# Tuning a minibinder against a HEPN domain protein

An arginine juts from a helix of the target, a HEPN domain-containing protein from Hyphomicrobiales, offering both a positive charge and a long aliphatic stem.

Target sequence: MTEGKYPGELASPEQIYELAEEYRRAATELLKLGRSGKPLTRAPFRLCAIHAIELYLTALLLRRGHNPNQLRKMQHDLSARTEHTLAAGLLLRAKTAKHLQSLSQNREYLVTRYGPEMAATASHITRLTATLEEVAVKVTVLIGLPPKAPAGPVAGGAAQGRDSAASLSAATANSTT

Starting minibinder, 68 residues: MDEIAEDLQAELTEEFGQPVTVRLVNRGEGRYSVYVEFGGKEFPVSAESSAEAFFAAEDALDDLEEEQ

Here is the predicted structure of the unmutated complex.
């Protein structure tokens, strides 16, 4: 019985992190296939890199106590994930945070997958490579720390909680070996 | 590979709106020396990855722009 759950709902932060590492490894190999001046040769790298970034941010949010239903509601909105990870303690360079927001605003993951005629609108490969590395390195450090307890509701009746999580759409990513 | 230098050069040139030239020298053991030329000045940037090279070059060029 499949129980009607969506993929990733029961994944641990470690499982999502390991999946992010696999996509980052794949992106590294795919980058070697790219050639300057030929933007379509970079599309497979962009696909894997953007997905790896989403998984790293997701793993961190799970580690920091966000539940899968909150993460599901974010869907593929990297701007929302970025805002929540910054609030959870991820310290990004300002231009990296801006880049993550532009990936969402410009729907670069759709352009990369379905819009070859719009390939010139994608962010520069150097910027995307650097963003992936910064996110990966900094999430790796933070995921190694003890899990942070979820921010509990504040007694006193103030409705200040922000439950803007989207569920994971990806399979497990944690290190098991 | 010259692809890394070409990508860095294209990105930095577009970002700063003026020609940026990038040259990589392989130092072995996976390390590179990166030399960036901007506004007639050349300066080295040490890096263990293309991302580190990009960030270091970006920071240095931001600093040079502020000096104007």
């Amino acid at each position: 019985m499949t129980e009607g759950k969506y993929p990733g709902e029961l994944a641990s932060p470690e499982q999502i992190y390991e999946l992010a590492e696999e996509y980052r490894r794949a992106a590294t190999e795919l980058l070697k296939l790219g050639r300057s001046g030929k933007p379509l040769t970079r599309a497979p790298f962009r696909l894997c890199a953007i997905h790896a970034i989403e998984l790293y941010l997701t793993a961190l949010l799970l580690r920091r106590g966000h539940n899968p239903n909150q993460l599901r509601k974010m869907q593929h909105d990297l701007s929302a994930r970025t805002e929540h990870t910054l609030a959870a303690g991820l310290l990004l360079r300002a231009k990296t945070a801006k880049h993550l927001q532009s990936l969402s605003q410009n729907r670069e993951y759709l352009v990369t997958r379905y819009g070859p005629e719009m390939a010139a609108t994608a962010s520069h490969i150097t910027r995307l490579t650097a963003t992936l590395e910064e996110v990966a390195v900094k999430v790796t450090v933070l995921i190694g720390l003890p899990p942070k307890a979820p921010a509990g509701p504040v007694a006193g009746g103030a409705a200040q909680g922000r439950d803007s999580a989207a569920s994971l759409s990806a399979a497990t990513a944690n290190s098991t070996t | 590979m010259d692809e890394i230098a070409e990508d860095l050069q294209a990105e930095l040139t577009e970002e700063f709106g003026q020609p940026v030239t990038v040259r990589l020298v392989n130092r072995g053991e996976g390390r590179y020396s990166v030399y960036v030329e901007f506004g007639g000045k050349e300066f080295p940037v040490s890096a263990e990855s293309s991302a580190e090279a990009f960030f270091a070059a970006e920071d240095a060029l931001d600093d040079l722009e502020e000096e104007q």

That arginine is target R127. Initially, binder helix 1 runs past target S36, R42 and H124 through R127. Helix 2 also meets target R127, along with R93, K95, A130 and E134. All structures here are predicted, and effects on binding are computed from them rather than measured.

Each variant makes swaps in the parent, meaning the best binder so far.

## 1. E11→Q + F54→Y

Q: If the parent acquires these swaps, which way does binding move?

A: Sharply downward, the prediction says. In the parent, E11 forms a salt bridge with target R127, and F54 lies against target T126, R127 and A130. The variant cannot be placed reliably. Either the lost charge or the added hydroxyl could be responsible.

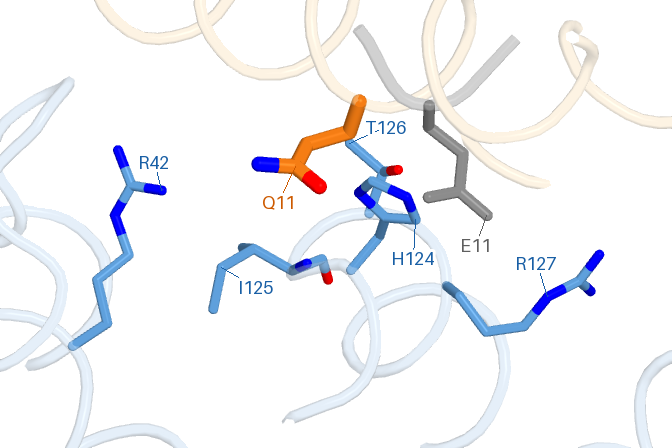
E11→Q near target H124, T126 and R127, with the old side chain gray, the new one orange and target residues blue. Only one of the repeated predictions is pictured each time, with dashes for its possible hydrogen bonds; only those that persist from model to model count as bonds in the text.

## 2. F54→E + F55→I

Q: Is this variant a poorer binder than the parent?

A: Yes, it is predicted to be far poorer. The two helix 2 rings flank target A130, with F55 also reaching target R93 and E134. Without them no convincing complex forms, perhaps because a carboxylate and a smaller, branched side chain cannot cover that surface.

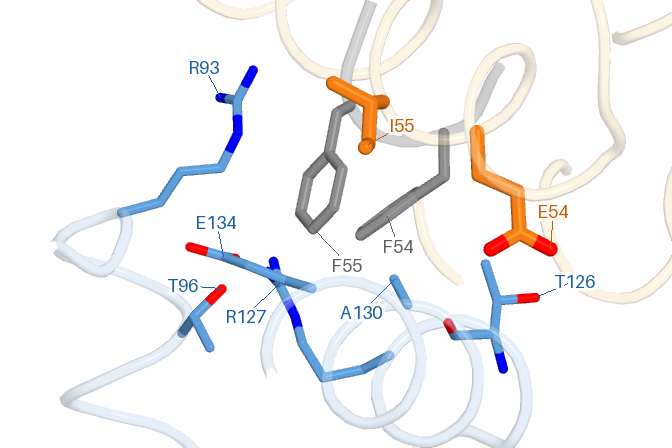
F54→E + F55→I on the parent's pose, near target R93, R127 and A130.

## 3. E14→A + F55→E

Q: Weaker or stronger with these swaps?

A: Much weaker, as modelled, with no dependable pose. Alanine cannot keep E14's hydrogen bond to target H124, and glutamate at 55 would put negative charge near target E134. Their effects cannot be separated here.

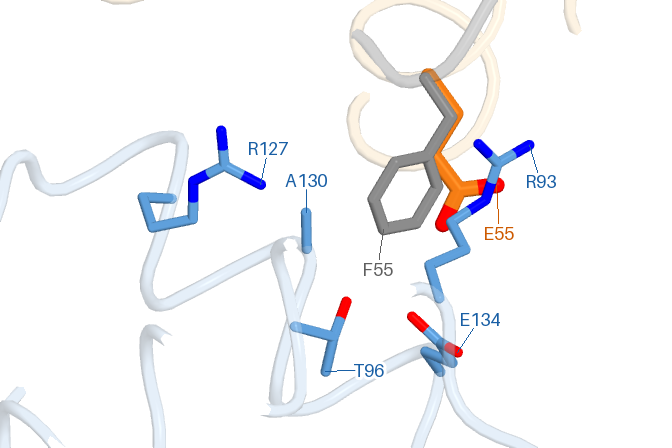
F55→E on the parent's pose, near target R93, A130 and E134.

## 4. E3→G + E11→D

Q: Suppose the parent takes these swaps: where does binding go?

A: Upward, by prediction, and this becomes the parent. G3 gives up contacts with target R35, S36 and R42. D11 loses the salt bridge to target R127 but hydrogen-bonds to the side chain and backbone of target T126, which loses its bond to binder D7. The shorter acid plausibly fits the start of this target helix better, though neither swap is tested alone.

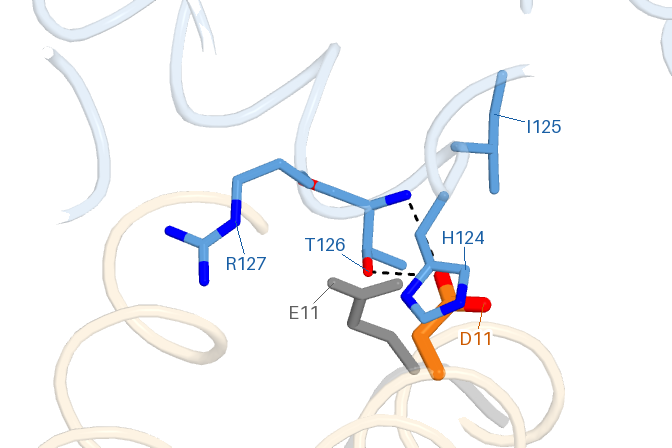
E11→D beside target H124, I125, T126 and R127.

## 5. E15→Q + F55→H

Q: Does this pair make a poorer binder than the parent?

A: Yes, computed binding falls, so the parent stays. E15's salt bridges to target K95 and R127 give way to glancing contacts. H55 gains a hydrogen bond to target R93 but loses the packing against target E134. The losses apparently outweigh the gain in this setting.

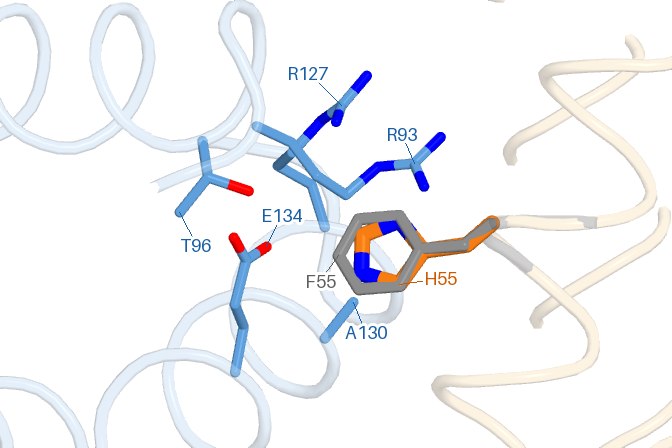
F55→H among target R93, A130 and E134.

## 6. A10→Q + E52→L

Q: Is the binder weaker or stronger with this pair?

A: Stronger in the prediction, and both swaps carry forward. Neither original residue holds a steady contact in the parent. Q10 only grazes target S36 and G37, while L52, in the loop before helix 2, rests against target E133. Removing an acid near that glutamate may help, even though binder A51 loses its packing against target A130.

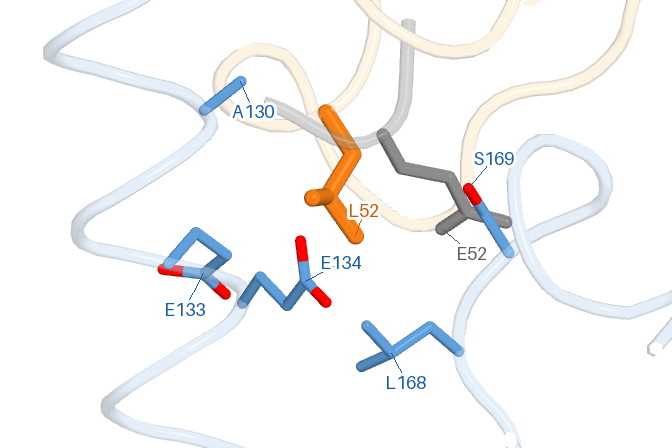
E52→L near target A130, E133 and E134, with the old binder laid onto the new pose.

## 7. F55→H

Q: If the parent acquires just this swap, which way does binding move?

A: Upward, as computed, and H55 joins the parent. It keeps phenylalanine's packing against target R93, A130 and E134 and adds a hydrogen bond to R93, although binder E14 loses its bond to target H124. A polar ring seems to suit this partly charged patch. The decline in variant 5 may therefore reflect the accompanying swap or the different parent.

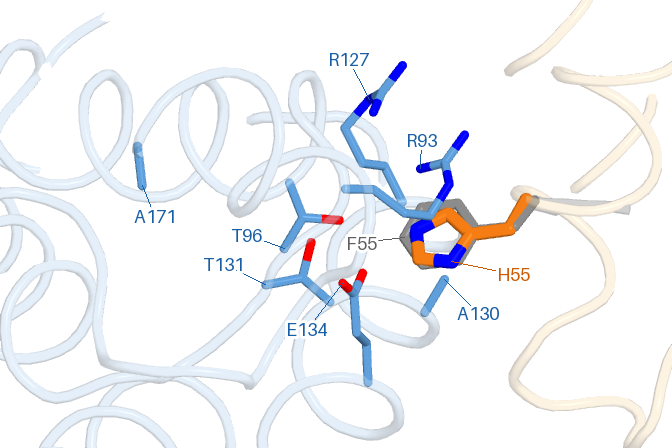
F55→H with target R93, A130, T131 and E134.

## 8. E14→D + E58→D

Q: Is this variant a poorer binder than its parent?

A: Yes, far poorer by prediction, and its placement is uncertain. In the parent, E14 leans on target H124, while E58 forms salt bridges with target R93, K95 and R127. Both swaps keep the charge and remove one methylene, suggesting that reach matters at one or both positions.

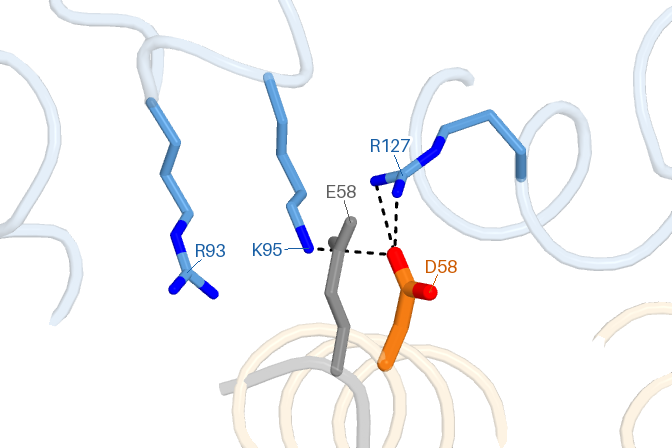
E58→D facing target R93, K95 and R127.

## 9. I4→V + E14→N

Q: Weaker or stronger: the binder carrying these swaps?

A: Far weaker, as modelled, with no trustworthy complex. I4 has no steady target contact and E14 only rests against target H124, so the contacts do not explain a loss this large. Both new residues favor helices less, which might unsettle helix 1.

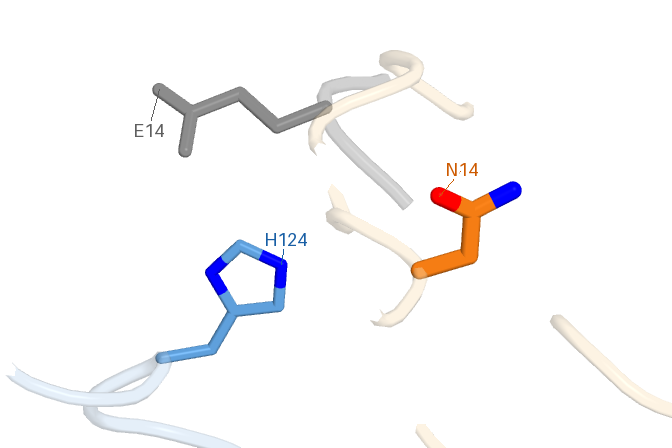
E14→N on the parent's pose, beside target H124.

## 10. E15→Q + S50→E

Q: Give the parent these swaps, and where does binding head?

A: Upward, the prediction says, making this the new parent. Q15 trades a salt bridge with target R127 and a hydrogen bond to target H124 for a hydrogen bond to R127. Position 50 makes no steady contact before or after.

The pose also shifts. Binder E14 regains its bond to target H124 and binder L52 reaches target E134, while binder E6 and A51 lose contacts with target S36 and A130, respectively. Since E15→Q also appears in variant 5, any benefit from it probably depends on context.

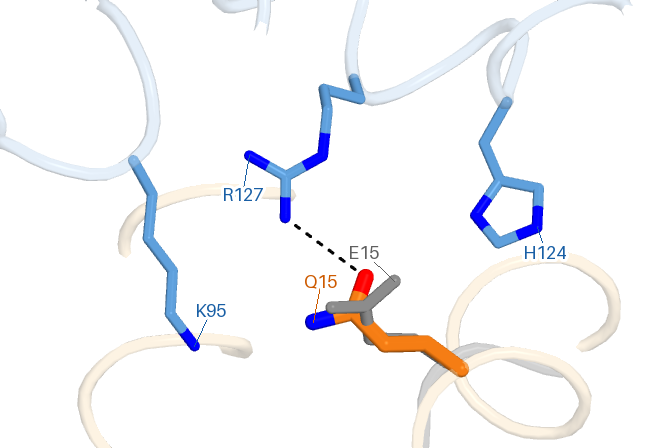
E15→Q near target K95, H124 and R127.

## 11. L8→K + D62→S

Q: Do these swaps leave a poorer binder than the parent?

A: Yes, predicted binding drops steeply, and no clear pose emerges. The parent's L8 sits against target T126, and its D62 pairs with target K95. The variant puts a charge at a nonpolar contact and removes that pair's acid, and either could hurt.

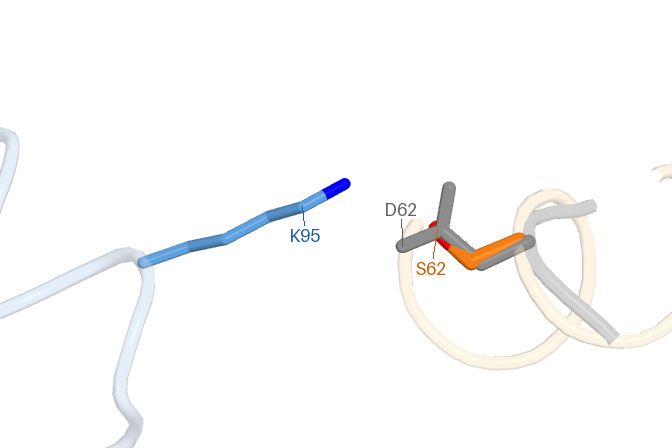
D62→S on the parent's pose, beside target K95.

## 12. D62→S

Q: Weaker or stronger with this swap alone?

A: Weaker, as computed, so it is dropped. S62 hydrogen-bonds to target K95, apparently an inadequate substitute for the salt bridge, and binder L52 slips off target E134. The loss is milder than in variant 11, which implicates L8→K in the extra damage there.

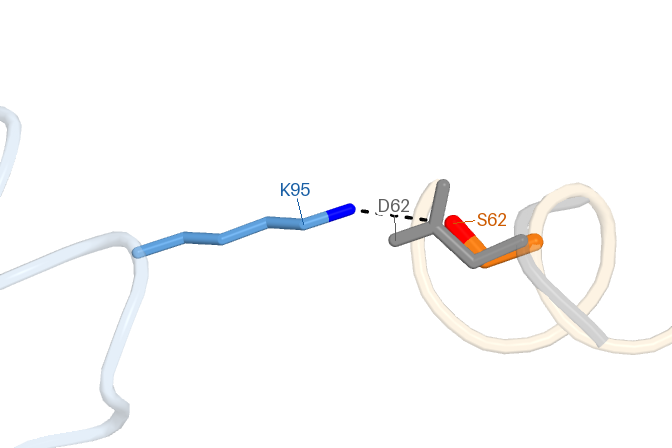
D62→S next to target K95.

## 13. L8→Q + D11→T

Q: Were the parent to acquire this pair, which way would binding move?

A: Far downward, by prediction, with no reliable placement. In the parent, L8 touches target T126, while D11 hydrogen-bonds to that threonine's side chain and to the backbone of target I125 and T126. Threonine probably cannot reproduce the carboxylate's bonds, and glutamine makes a greasy contact polar.

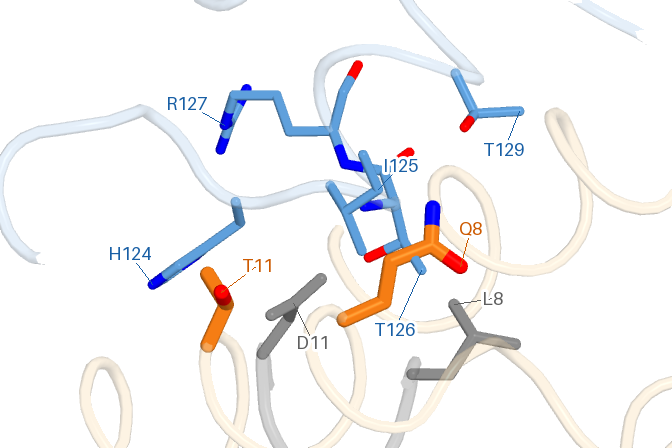
L8→Q + D11→T on the parent's pose, near target H124, I125 and T126.

## 14. A51→V + F54→S

Q: Is this a poorer binder than the parent?

A: Yes, much poorer as modelled, and the complex is left undefined. Serine removes the ring lying against target T126 and R127. Valine may also crowd the spot where binder A51 meets target E133.

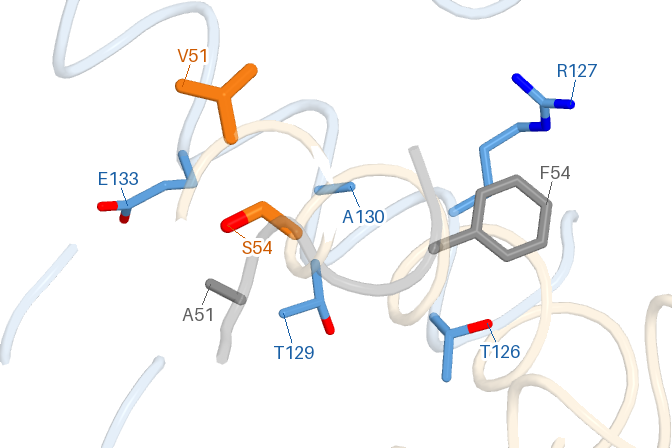
A51→V + F54→S on the parent's pose, near target T126, R127 and E133.

## 15. F54→W + E58→D

Q: Weaker or stronger: the parent with these two swaps?

A: Far weaker in the prediction, without a credible pose. Tryptophan may be too bulky for F54's place against target T126 and R127, and aspartate may fall short of target R93, K95 and R127. Neither can be blamed alone.

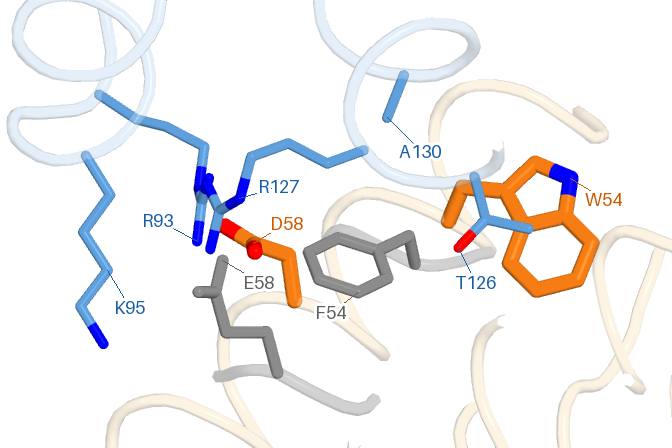
F54→W + E58→D on the parent's pose, near target R93, K95, T126 and R127.

## What the target wants

The best design is variant 10, predicted to bind far better than the start. It carries E3→G + A10→Q + E11→D + E15→Q + S50→E + E52→L + F55→H.

Final sequence: MDGIAEDLQQDLTEQFGQPVTVRLVNRGEGRYSVYVEFGGKEFPVSAESEALAFHAAEDALDDLEEEQ

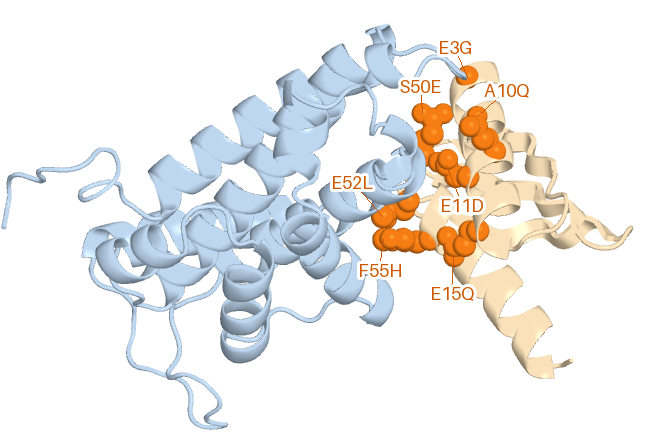
The final complex, with the target pale blue, the binder pale orange and side chains that differ from the start as orange spheres.

On binder helix 1, the predictions favor nonpolar L8 against target T126 and a short acid, D11, bonding to the backbone of target I125 and T126. Around them, binder D7 pairs with target R42, while binder E14 and Q15 hydrogen-bond to target H124 and R127.

In the loop and helix 2, they favor small A51 and nonpolar L52 against target E133, phenylalanine at 54 against target T126 and R127, and histidine at 55 bonding to target R93. The binder's acids E58, D59 and D62 complement the target's cluster of R93, K95 and R127.

The predictions disfavor lysine at binder position 8 and trading the acid at 62 for serine. They also caution against replacing binder F54 or E14, shortening E58, or losing the ring at 55, although that evidence comes only from paired swaps.